# A nanobody against ribosomal protein uS7

The target is uS7, a protein of the small ribosomal subunit, from Buchnera aphidicola subsp. Baizongia pistaciae. The site lies mainly on its C-terminal helical region and the short tail that ends the chain.

Target sequence: MPRRRGIGHRKILSDPKFSSEMVAKLINIIMVDGKKSIAEEIVYQALTMLAKKIGKPELEVLELALENVRPTVEVKSRRVGGSTYQVPIEVRPVRRHALAMRWIVHSARKRIDKSMIIRLSNELSDAIENKGSAVKKREDVHRMAEANKAFAHYRW

Starting nanobody: QVQLVESGGGSVQAGGSLRLSCVASGDISRIKAVGWFRQAPGKEREGVAALHVASGKTYYADSVKGRFTVSLDNAKNTVYLQMNSLKPEDTALYYCAALVIIGRREDYPVPAAYWGQGTQVTVSA

This is the structural model for those sequences.
């Protein structure tokens, strides 16, 4: 995969419908082959569907869902003397948002619903209720970090 | 998934003894180690004792060596913490935790920790 130029410094511009960096970031993660208008349609329709179901504005339901998926810790692989260890690290706030969105999108894509619009809406709906595959991913990552914090210094 | 349930906590005078139990259920074949941890009010949770299931090796915090003993009853899927010569400083909420291997990533195991809800131990002077 070619590396995208401008990564790391490029600002995430607000999306045209909601003027939200959060929505714009989600659109970029969903986008395939540079097809931004398709990704926008998926995100906008999924958020509208979710907002109607929950009875709250689109941006609010997105935040409610992401809140339950954002990790605070993760593990980072470190290689020492030919061995690989998992080391717990605190996740920086910007990365928390990115990871949460990435996990939502990956989990939505694995759902059996007919369209990506429905898959994304259902995954976000599950996340609001603190369930679904994206929330489980966060829980697993936290359990991995805790295992390394609690047990790593014992020499088995 | 692994579930852990602690019991055996209570109140005892200094110099007394208590035995804590931690019953494991679920995917217990994947448990590699079990540990006892404690948290006193206003302090961080600290490791007290641990046992590696396959080897039987045990480990103890310096503050409890010679007073506490961790053991495993495979038939009952239960880990015990025998606490002797208890001191007021041992007062804490005691947790059992299991180190479980939930998968492999590249060439190394992926560990996860599962925790019980804790059992209170109070040692009065």
């Amino acid at each position: 995969m070619p590396r995208r130029r401008g990564i790391g410094h490029r600002k995430i511009l607000s999306d045209p419908k909601f003027s939200s960096e959060m929505v714009a970031k989600l659109i970029n993660i969903i986008m395939v082959d540079g097809k931004k208008s398709i990704a926008e349609e998926i995100v906008y329709q999924a958020l509208t569907m979710l907002a109607k179901k929950i009875g709250k504005p689109e941006l609010e339901v997105l935040e409610l869902a992401l809140e339950n998926v954002r990790p605070t810790v993760e593990v980072k692989s470190r290689r020492v003397g030919g061995s690989t260890y998992q080391v717990p690290i605190e996740v920086r706030p910007v990365r928390r948002h990115a990871l949460a969105m990435r996990w939502i999108v990956h989990s939505a894509r694995k759902r059996i619903d007919k369209s990506m619009i429905i898959r994304l809406s259902n995954e976000l709906s599950d996340a609001i209720e603190n369930k679904g595959s994206a929330v489980k991913k966060r829980e697993d990552v936290h359990r991995m970090a805790e295992a390394n914090k609690a047990f790593a210094h014992y020499r088995w | 998934q692994v579930q852990l349930v602690e019991s055996g906590g209570g109140s005892v005078q200094a110099g007394g003894s208590l035995r804590l139990s931690c019953v494991a259920s679920g995917d217990i074949s994947r448990i590699k180690a079990v540990g006892w941890f404690r948290q006193a009010p206003g302090k961080e949770r600290e490791g007290v004792a641990a046992l590696h299931v396959a080897s039987g090796k045990t480990y103890y915090a310096d503050s409890v060596k010679g007073r506490f003993t961790v053991s495993l009853d495979n038939a009952k899927n239960t880990v015990y913490l025998q606490m002797n010569s208890l001191k007021p400083e041992d007062t804490a909420l005691y947790y059992c935790a299991a180190l479980v291997i939930i998968g492999r990533r590249e060439d190394y195991p992926v560990p996860a920790a599962y925790w019980g809800q804790g059992t209170q131990v109070t040692v009065s002077a």

The binder is a 125-residue nanobody with three binding loops, CDR1 to CDR3, numbered sequentially rather than by an antibody scheme. All structures here, and all verdicts on whether binding rises, falls or holds, come from computation rather than measurement. Each variant is built on and compared with the reference, the best design up to that point.

## The binder's CDR2 and CDR3 loops

Q: Is the Tyr59→His variant predicted to strengthen or weaken binding to the target?

A: Neither; predicted binding stays about the same. This CDR2 replacement trades one polar aromatic ring for a smaller one. Neither the starting design nor the variant can be placed reliably on the target, so there are no contacts to compare. Tyr59 stays.

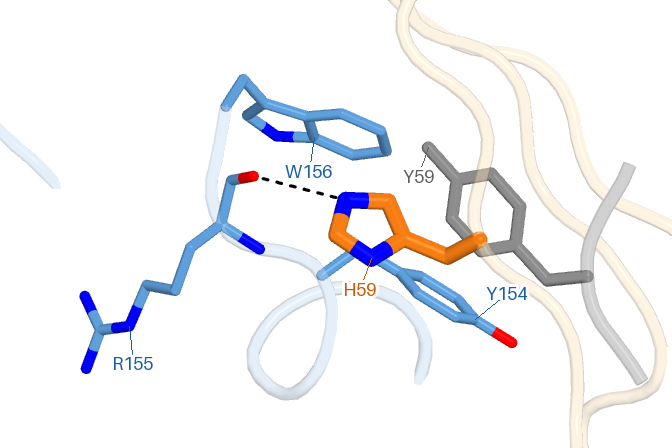
Tyr59→His near the target's Tyr154, Arg155 and Trp156, with the old side chain gray, the new one orange and target residues blue. Throughout, dashed lines are the polar contacts of just the one model drawn; a bond that most other predictions lack is treated as absent in the text.

Q: Does Ala112→Phe help or hurt?

A: It hurts, by prediction. A large ring replaces a methyl group in CDR3. Crowding is conceivable, but with the binding position uncertain both before and after, no contact explains the loss.

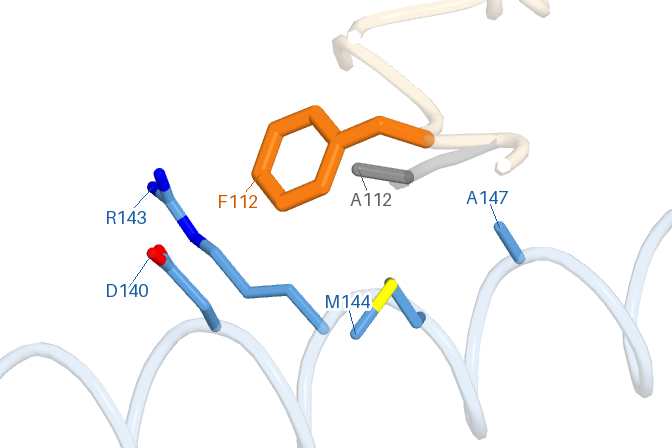
Ala112→Phe with the target's Asp140, Arg143, Met144 and Ala147.

Q: How would Ala113→Gly change the interaction with the target?

A: It would be expected to weaken it. Glycine removes a methyl group from CDR3 and frees the backbone, and either could be costly. Again there is no dependable complex in which to check, and the starting design remains the reference.

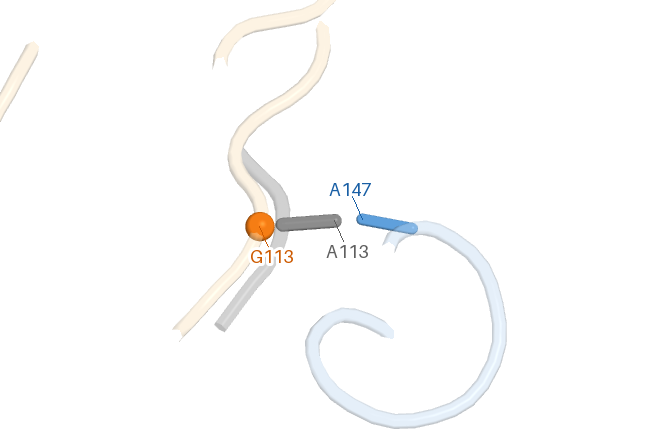
Ala113→Gly near the target's Ala147, with the old binder laid onto the new pose.

## Around the target's C-terminal aromatic residues

Q: Is Ala33→Val predicted to tighten or loosen binding?

A: It is predicted to tighten it. The nanobody, with no clear position until now, settles on the target, and Val33 of CDR1 rests against the target's Phe151 and Tyr154. Valine's two extra methyl groups plausibly supply the nonpolar surface these rings need. This variant becomes the reference.

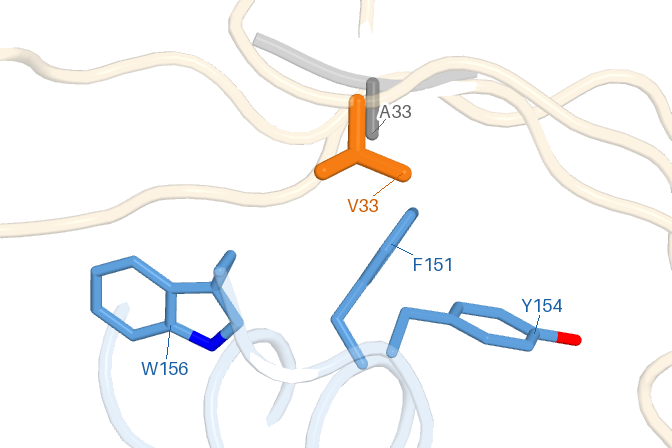
Ala33→Val with the target's Phe151, Tyr154 and Trp156.

Q: Does Ser55→Lys help or hurt?

A: Neither, as modelled. Serine and lysine alike make no lasting contact with the target from this CDR2 position, which probably explains the tolerance. Nearby, the binder's His52 loses its hydrogen bond to the backbone of the target's Tyr154, at no evident cost. Ser55 is kept.

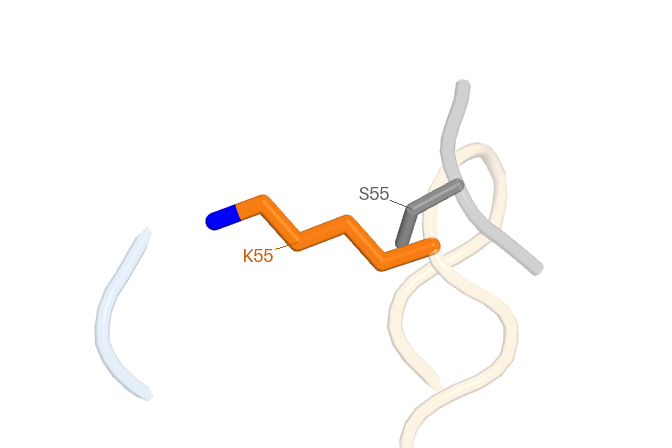
Ser55→Lys, with no target residue close enough to be drawn.

Q: What would Ala50→Leu do to the interaction?

A: It would weaken it greatly, according to the prediction. Ala50 in CDR2 lies against the target's Tyr154, and with leucine the complex loses its defined arrangement. The likely reason is space: where a methyl group already meets the ring, a longer side chain may push it away.

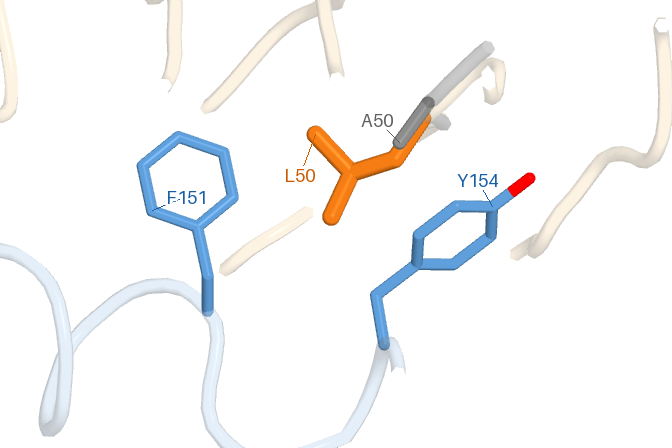
Ala50→Leu with the target's Phe151 and Tyr154.

Q: Is the Tyr59→Arg variant predicted to bind more strongly or more weakly?

A: It is predicted to bind more weakly. In the reference, Tyr59 both leans on the target's Tyr154 and hydrogen-bonds to its backbone, whereas the arginine variant has no reliable placement. A flexible, charged chain seems a poor substitute for a ring here. Histidine, neutral in its effect earlier, keeps a ring, though it was tried before the design had a settled position.

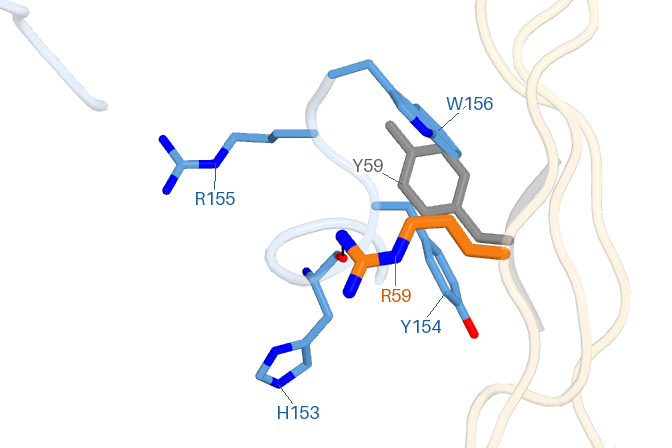
Tyr59→Arg with the target's His153, Tyr154, Arg155 and Trp156.

## CDR3 along the target's helix

Q: Does Val110→Glu help or hurt?

A: It hurts predicted binding badly. The binder's Val110 touches the target's Met144, and glutamate leaves the complex unresolved. A carboxylate would be costly to shield from water beside methionine, and the target's nearby Asp140 may also repel it.

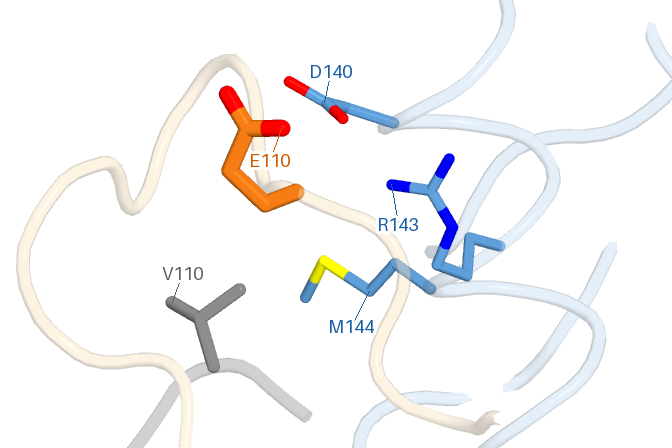
Val110→Glu with the target's Asp140, Arg143 and Met144, the variant laid onto the earlier design's pose.

Q: How would Pro111→Ile change the interaction?

A: It would be expected to weaken it. Pro111 nestles against the target's Met144, Ala147 and Trp156, linking helix and tail, and with isoleucine the placement becomes uncertain. Both residues are nonpolar, so the loss probably concerns proline's compact ring or its restraint on the CDR3 backbone.

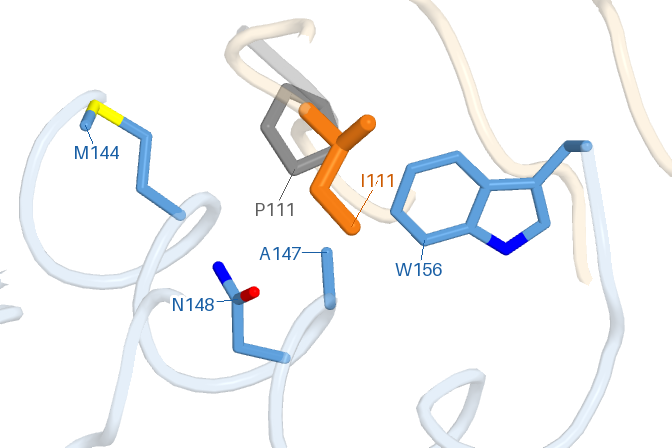
Pro111→Ile with the target's Met144, Ala147, Asn148 and Trp156.

Q: Is Ala113→Val predicted to strengthen or weaken binding?

A: It is predicted to strengthen it. Valine meets the same target residues as alanine, Ala147 and Phe151, and presumably fills the space better, which fits the loss with glycine.

The wider interface shifts too. The binder's Val33 reaches the target's Trp156, its Ile102 meets Arg143, and its Arg105 forms a salt bridge with Asp140. In exchange, the target's Glu146 loses a salt bridge with the binder's Arg45 and a hydrogen bond with its Trp115, while the binder's Ala112 leaves Arg143. The gain may therefore be partly indirect. The reference now carries Ala33→Val/Ala113→Val.

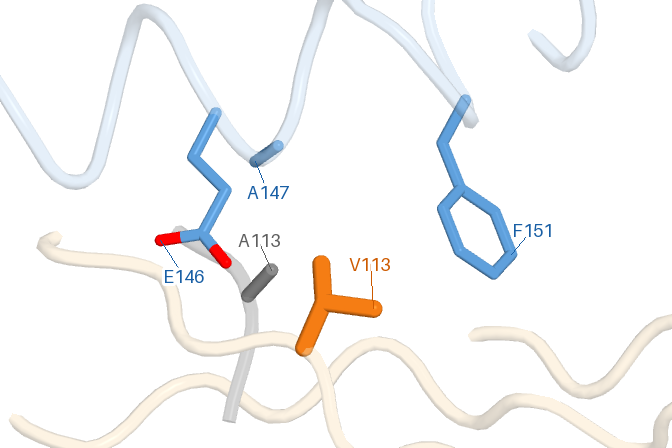
Ala113→Val with the target's Glu146, Ala147 and Phe151.

## Sites across the three loops

Q: Does Val33→Asp help or hurt?

A: It hurts severely in the prediction. Val33 now sits against the target's Phe151 and Trp156, and with aspartate no convincing complex forms. The two side chains are similar in size, so charge is the likely trouble: these rings offer little to replace the water around a carboxylate. As with the step up from alanine, nonpolar surface seems to count.

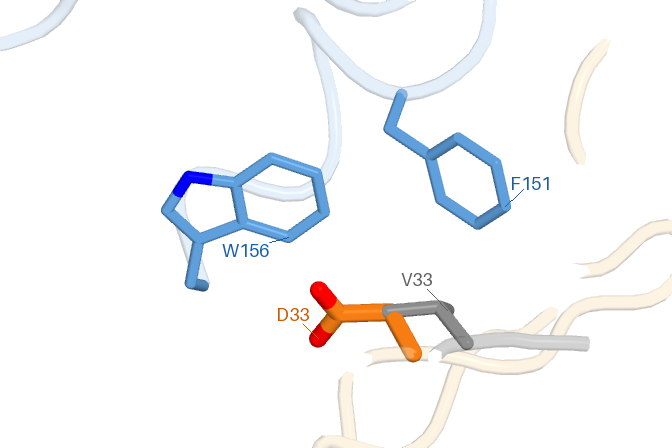
Val33→Asp with the target's Phe151 and Trp156.

Q: How would Pro109→Met alter the interaction?

A: It would strengthen it, as computed. The local contacts do not explain why, since proline only grazes the target's Met144 and Trp156, and methionine only grazes Met144. Next door in CDR3, however, Tyr108 now lies against the target's Asp140 and hydrogen-bonds to it. Removing proline may free the loop to bring that tyrosine into place. Met109 joins the two valines in the reference.

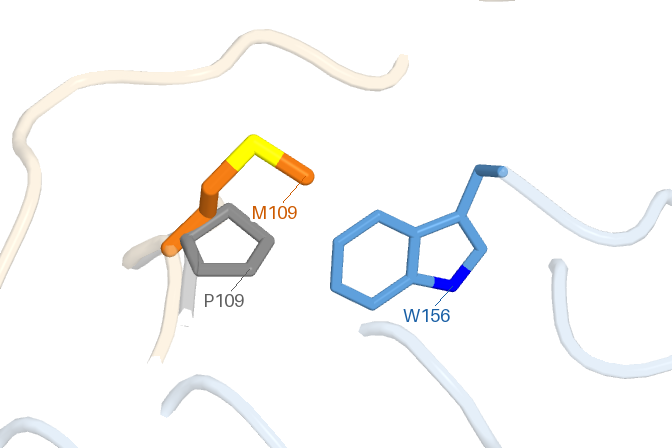
Pro109→Met with the target's Trp156.

Q: On this reference, is Ser55→Lys predicted to strengthen or weaken binding?

A: Neither; predicted binding is again about the same. Position 55 still has no persistent partner, and the binder's His52 again loses its hydrogen bond to the target's Tyr154 backbone. The binder's Val33 and Arg105 pick up contacts with the target's Tyr154 and Lys136, respectively, without a net benefit. Serine stays.

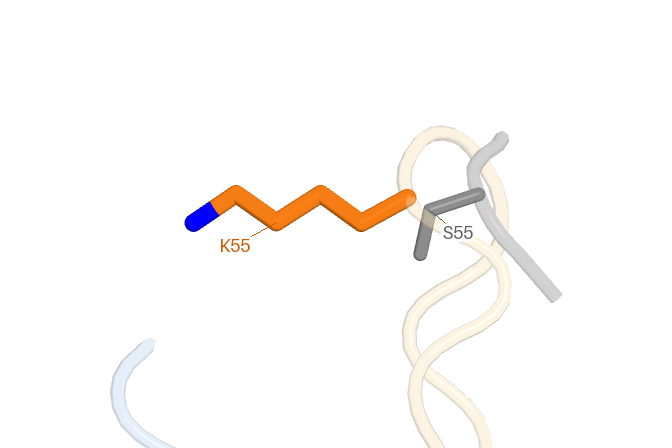
Ser55→Lys, shown without target residues because none lies close enough.

## CDR3 beside the target's Trp156

Q: Does Leu99→Phe help or hurt?

A: It hurts predicted binding greatly. Leu99, early in CDR3, touches the target's Phe151 and Trp156. Phenylalanine keeps Phe151 but exchanges Trp156 for Ala147. The binder's Lys32 also loses its packing and backbone hydrogen bond with Trp156, and its Tyr59 loses the hydrogen bond to Tyr154. The larger ring appears to dislodge the target's tail.

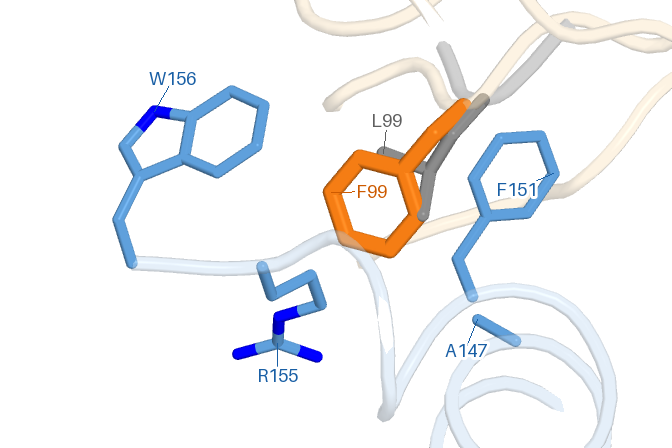
Leu99→Phe with the target's Ala147, Phe151, Arg155 and Trp156.

Q: How would Leu99→Ala change the interaction?

A: It would be expected to weaken it sharply. Alanine still touches the target's Phe151 and Trp156, and the only contact lost is between the binder's framework residue Phe37 and the target's Tyr154. That hardly accounts for so large a drop. Presumably a methyl group reaches both rings but leaves empty much of the space leucine fills.

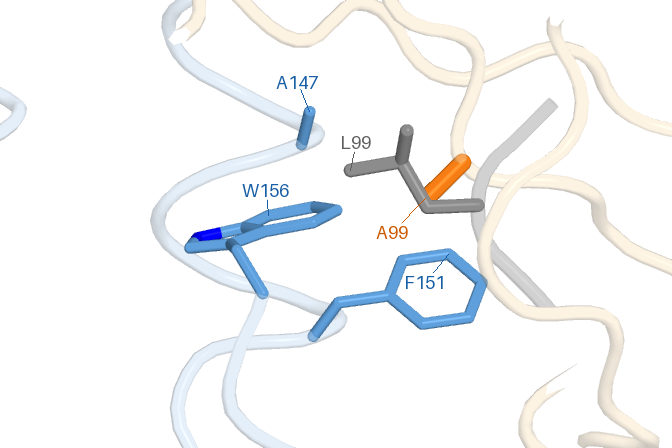
Leu99→Ala with the target's Ala147, Phe151 and Trp156.

Q: Is Pro111→Thr predicted to raise or lower binding strength?

A: It is predicted to lower it steeply. Proline's fit against the target's Met144, Ala147 and Trp156 gives way to an undefined complex. Like isoleucine, threonine gives up the backbone restraint, and it also brings a hydroxyl group into largely nonpolar surroundings, which may add to the cost.

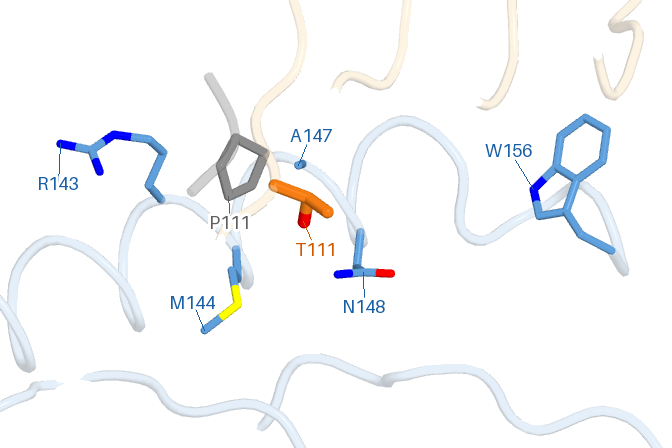
Pro111→Thr with the target's Arg143, Met144, Ala147, Asn148 and Trp156.

Q: Does Leu99→Asp help or hurt?

A: It hurts a great deal, as modelled. Leucine's contacts with the target's Phe151 and Trp156 give way to a complex with no trustworthy arrangement. Aspartate branches much as leucine does, but is smaller and charged. Together with phenylalanine and alanine, it suggests that this position needs both the right volume and a nonpolar surface.

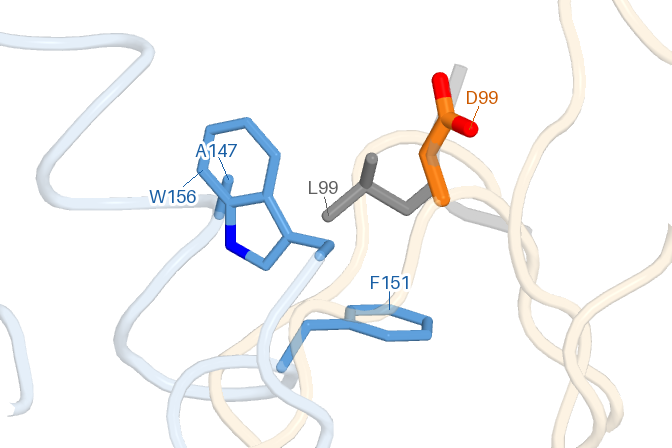
Leu99→Asp with the target's Ala147, Phe151 and Trp156, the variant laid onto the earlier design's pose.

Q: How would Pro111→Tyr change the interaction with the target?

A: It would weaken it greatly, by prediction. Tyrosine keeps the target's Met144 but loses Ala147 and Trp156. Trp156 also loses its packing with the binder's Ile101 and its backbone hydrogen bond with the binder's Lys32. The binder's Leu99 gains a contact with the target's Ala147, while its Arg105 comes close to the target's Lys136, another positive charge. Like the other replacements here, tyrosine seems unable to reproduce proline's compact shape.

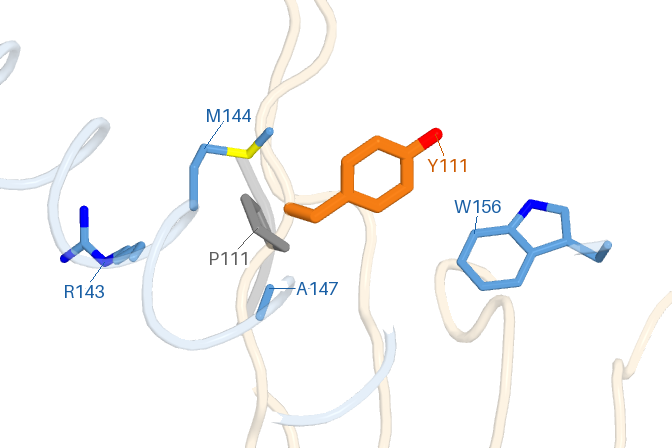
Pro111→Tyr with the target's Arg143, Met144, Ala147 and Trp156.

## The interface as a whole

The best design overall is Ala33→Val/Pro109→Met/Ala113→Val. Its predicted binding is far better than that of the starting nanobody, and its interface is modelled with confidence.

Final nanobody: QVQLVESGGGSVQAGGSLRLSCVASGDISRIKVVGWFRQAPGKEREGVAALHVASGKTYYADSVKGRFTVSLDNAKNTVYLQMNSLKPEDTALYYCAALVIIGRREDYMVPAVYWGQGTQVTVSA

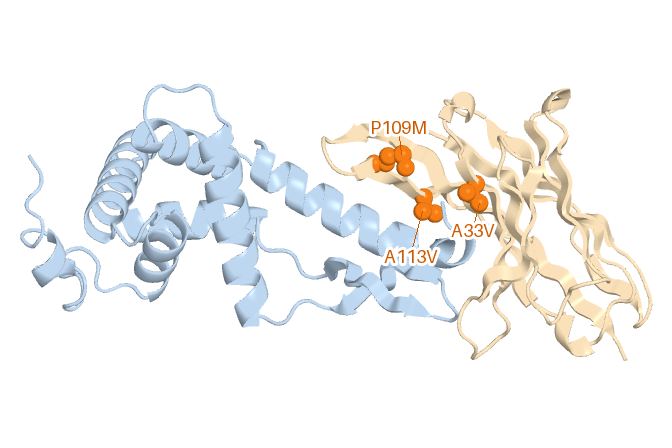
The final complex, with the target pale blue, the binder pale orange and the side chains that differ from the start as orange spheres.

The predictions favor a closely fitted nonpolar surface against the target's Phe151, Tyr154 and Trp156 and the adjoining Met144 and Ala147. On the binder, that means valine at 33 and 113, leucine at 99, a small residue at 50 and proline at 111. The binder's Phe37, Ala97, Ile101 and Trp115 extend this surface, though they are never varied.

Polar contacts surround the core. The binder's Tyr59 and His52 hydrogen-bond to the backbone of the target's Tyr154, and its Lys32 to that of Trp156. The binder's Arg105 and Tyr108 engage the target's Asp140, and its Glu106 pairs with the target's Lys110. Methionine is favored over proline at binder position 109, probably for its effect on the loop, while position 55 accepts serine or lysine.

The predictions argue against negative charge at binder positions 33, 99 and 110, arginine at 59, extra bulk at 50, a larger or smaller side chain at 99, and giving up Pro111. With less structural support, they also disfavor phenylalanine at 112 and glycine at 113.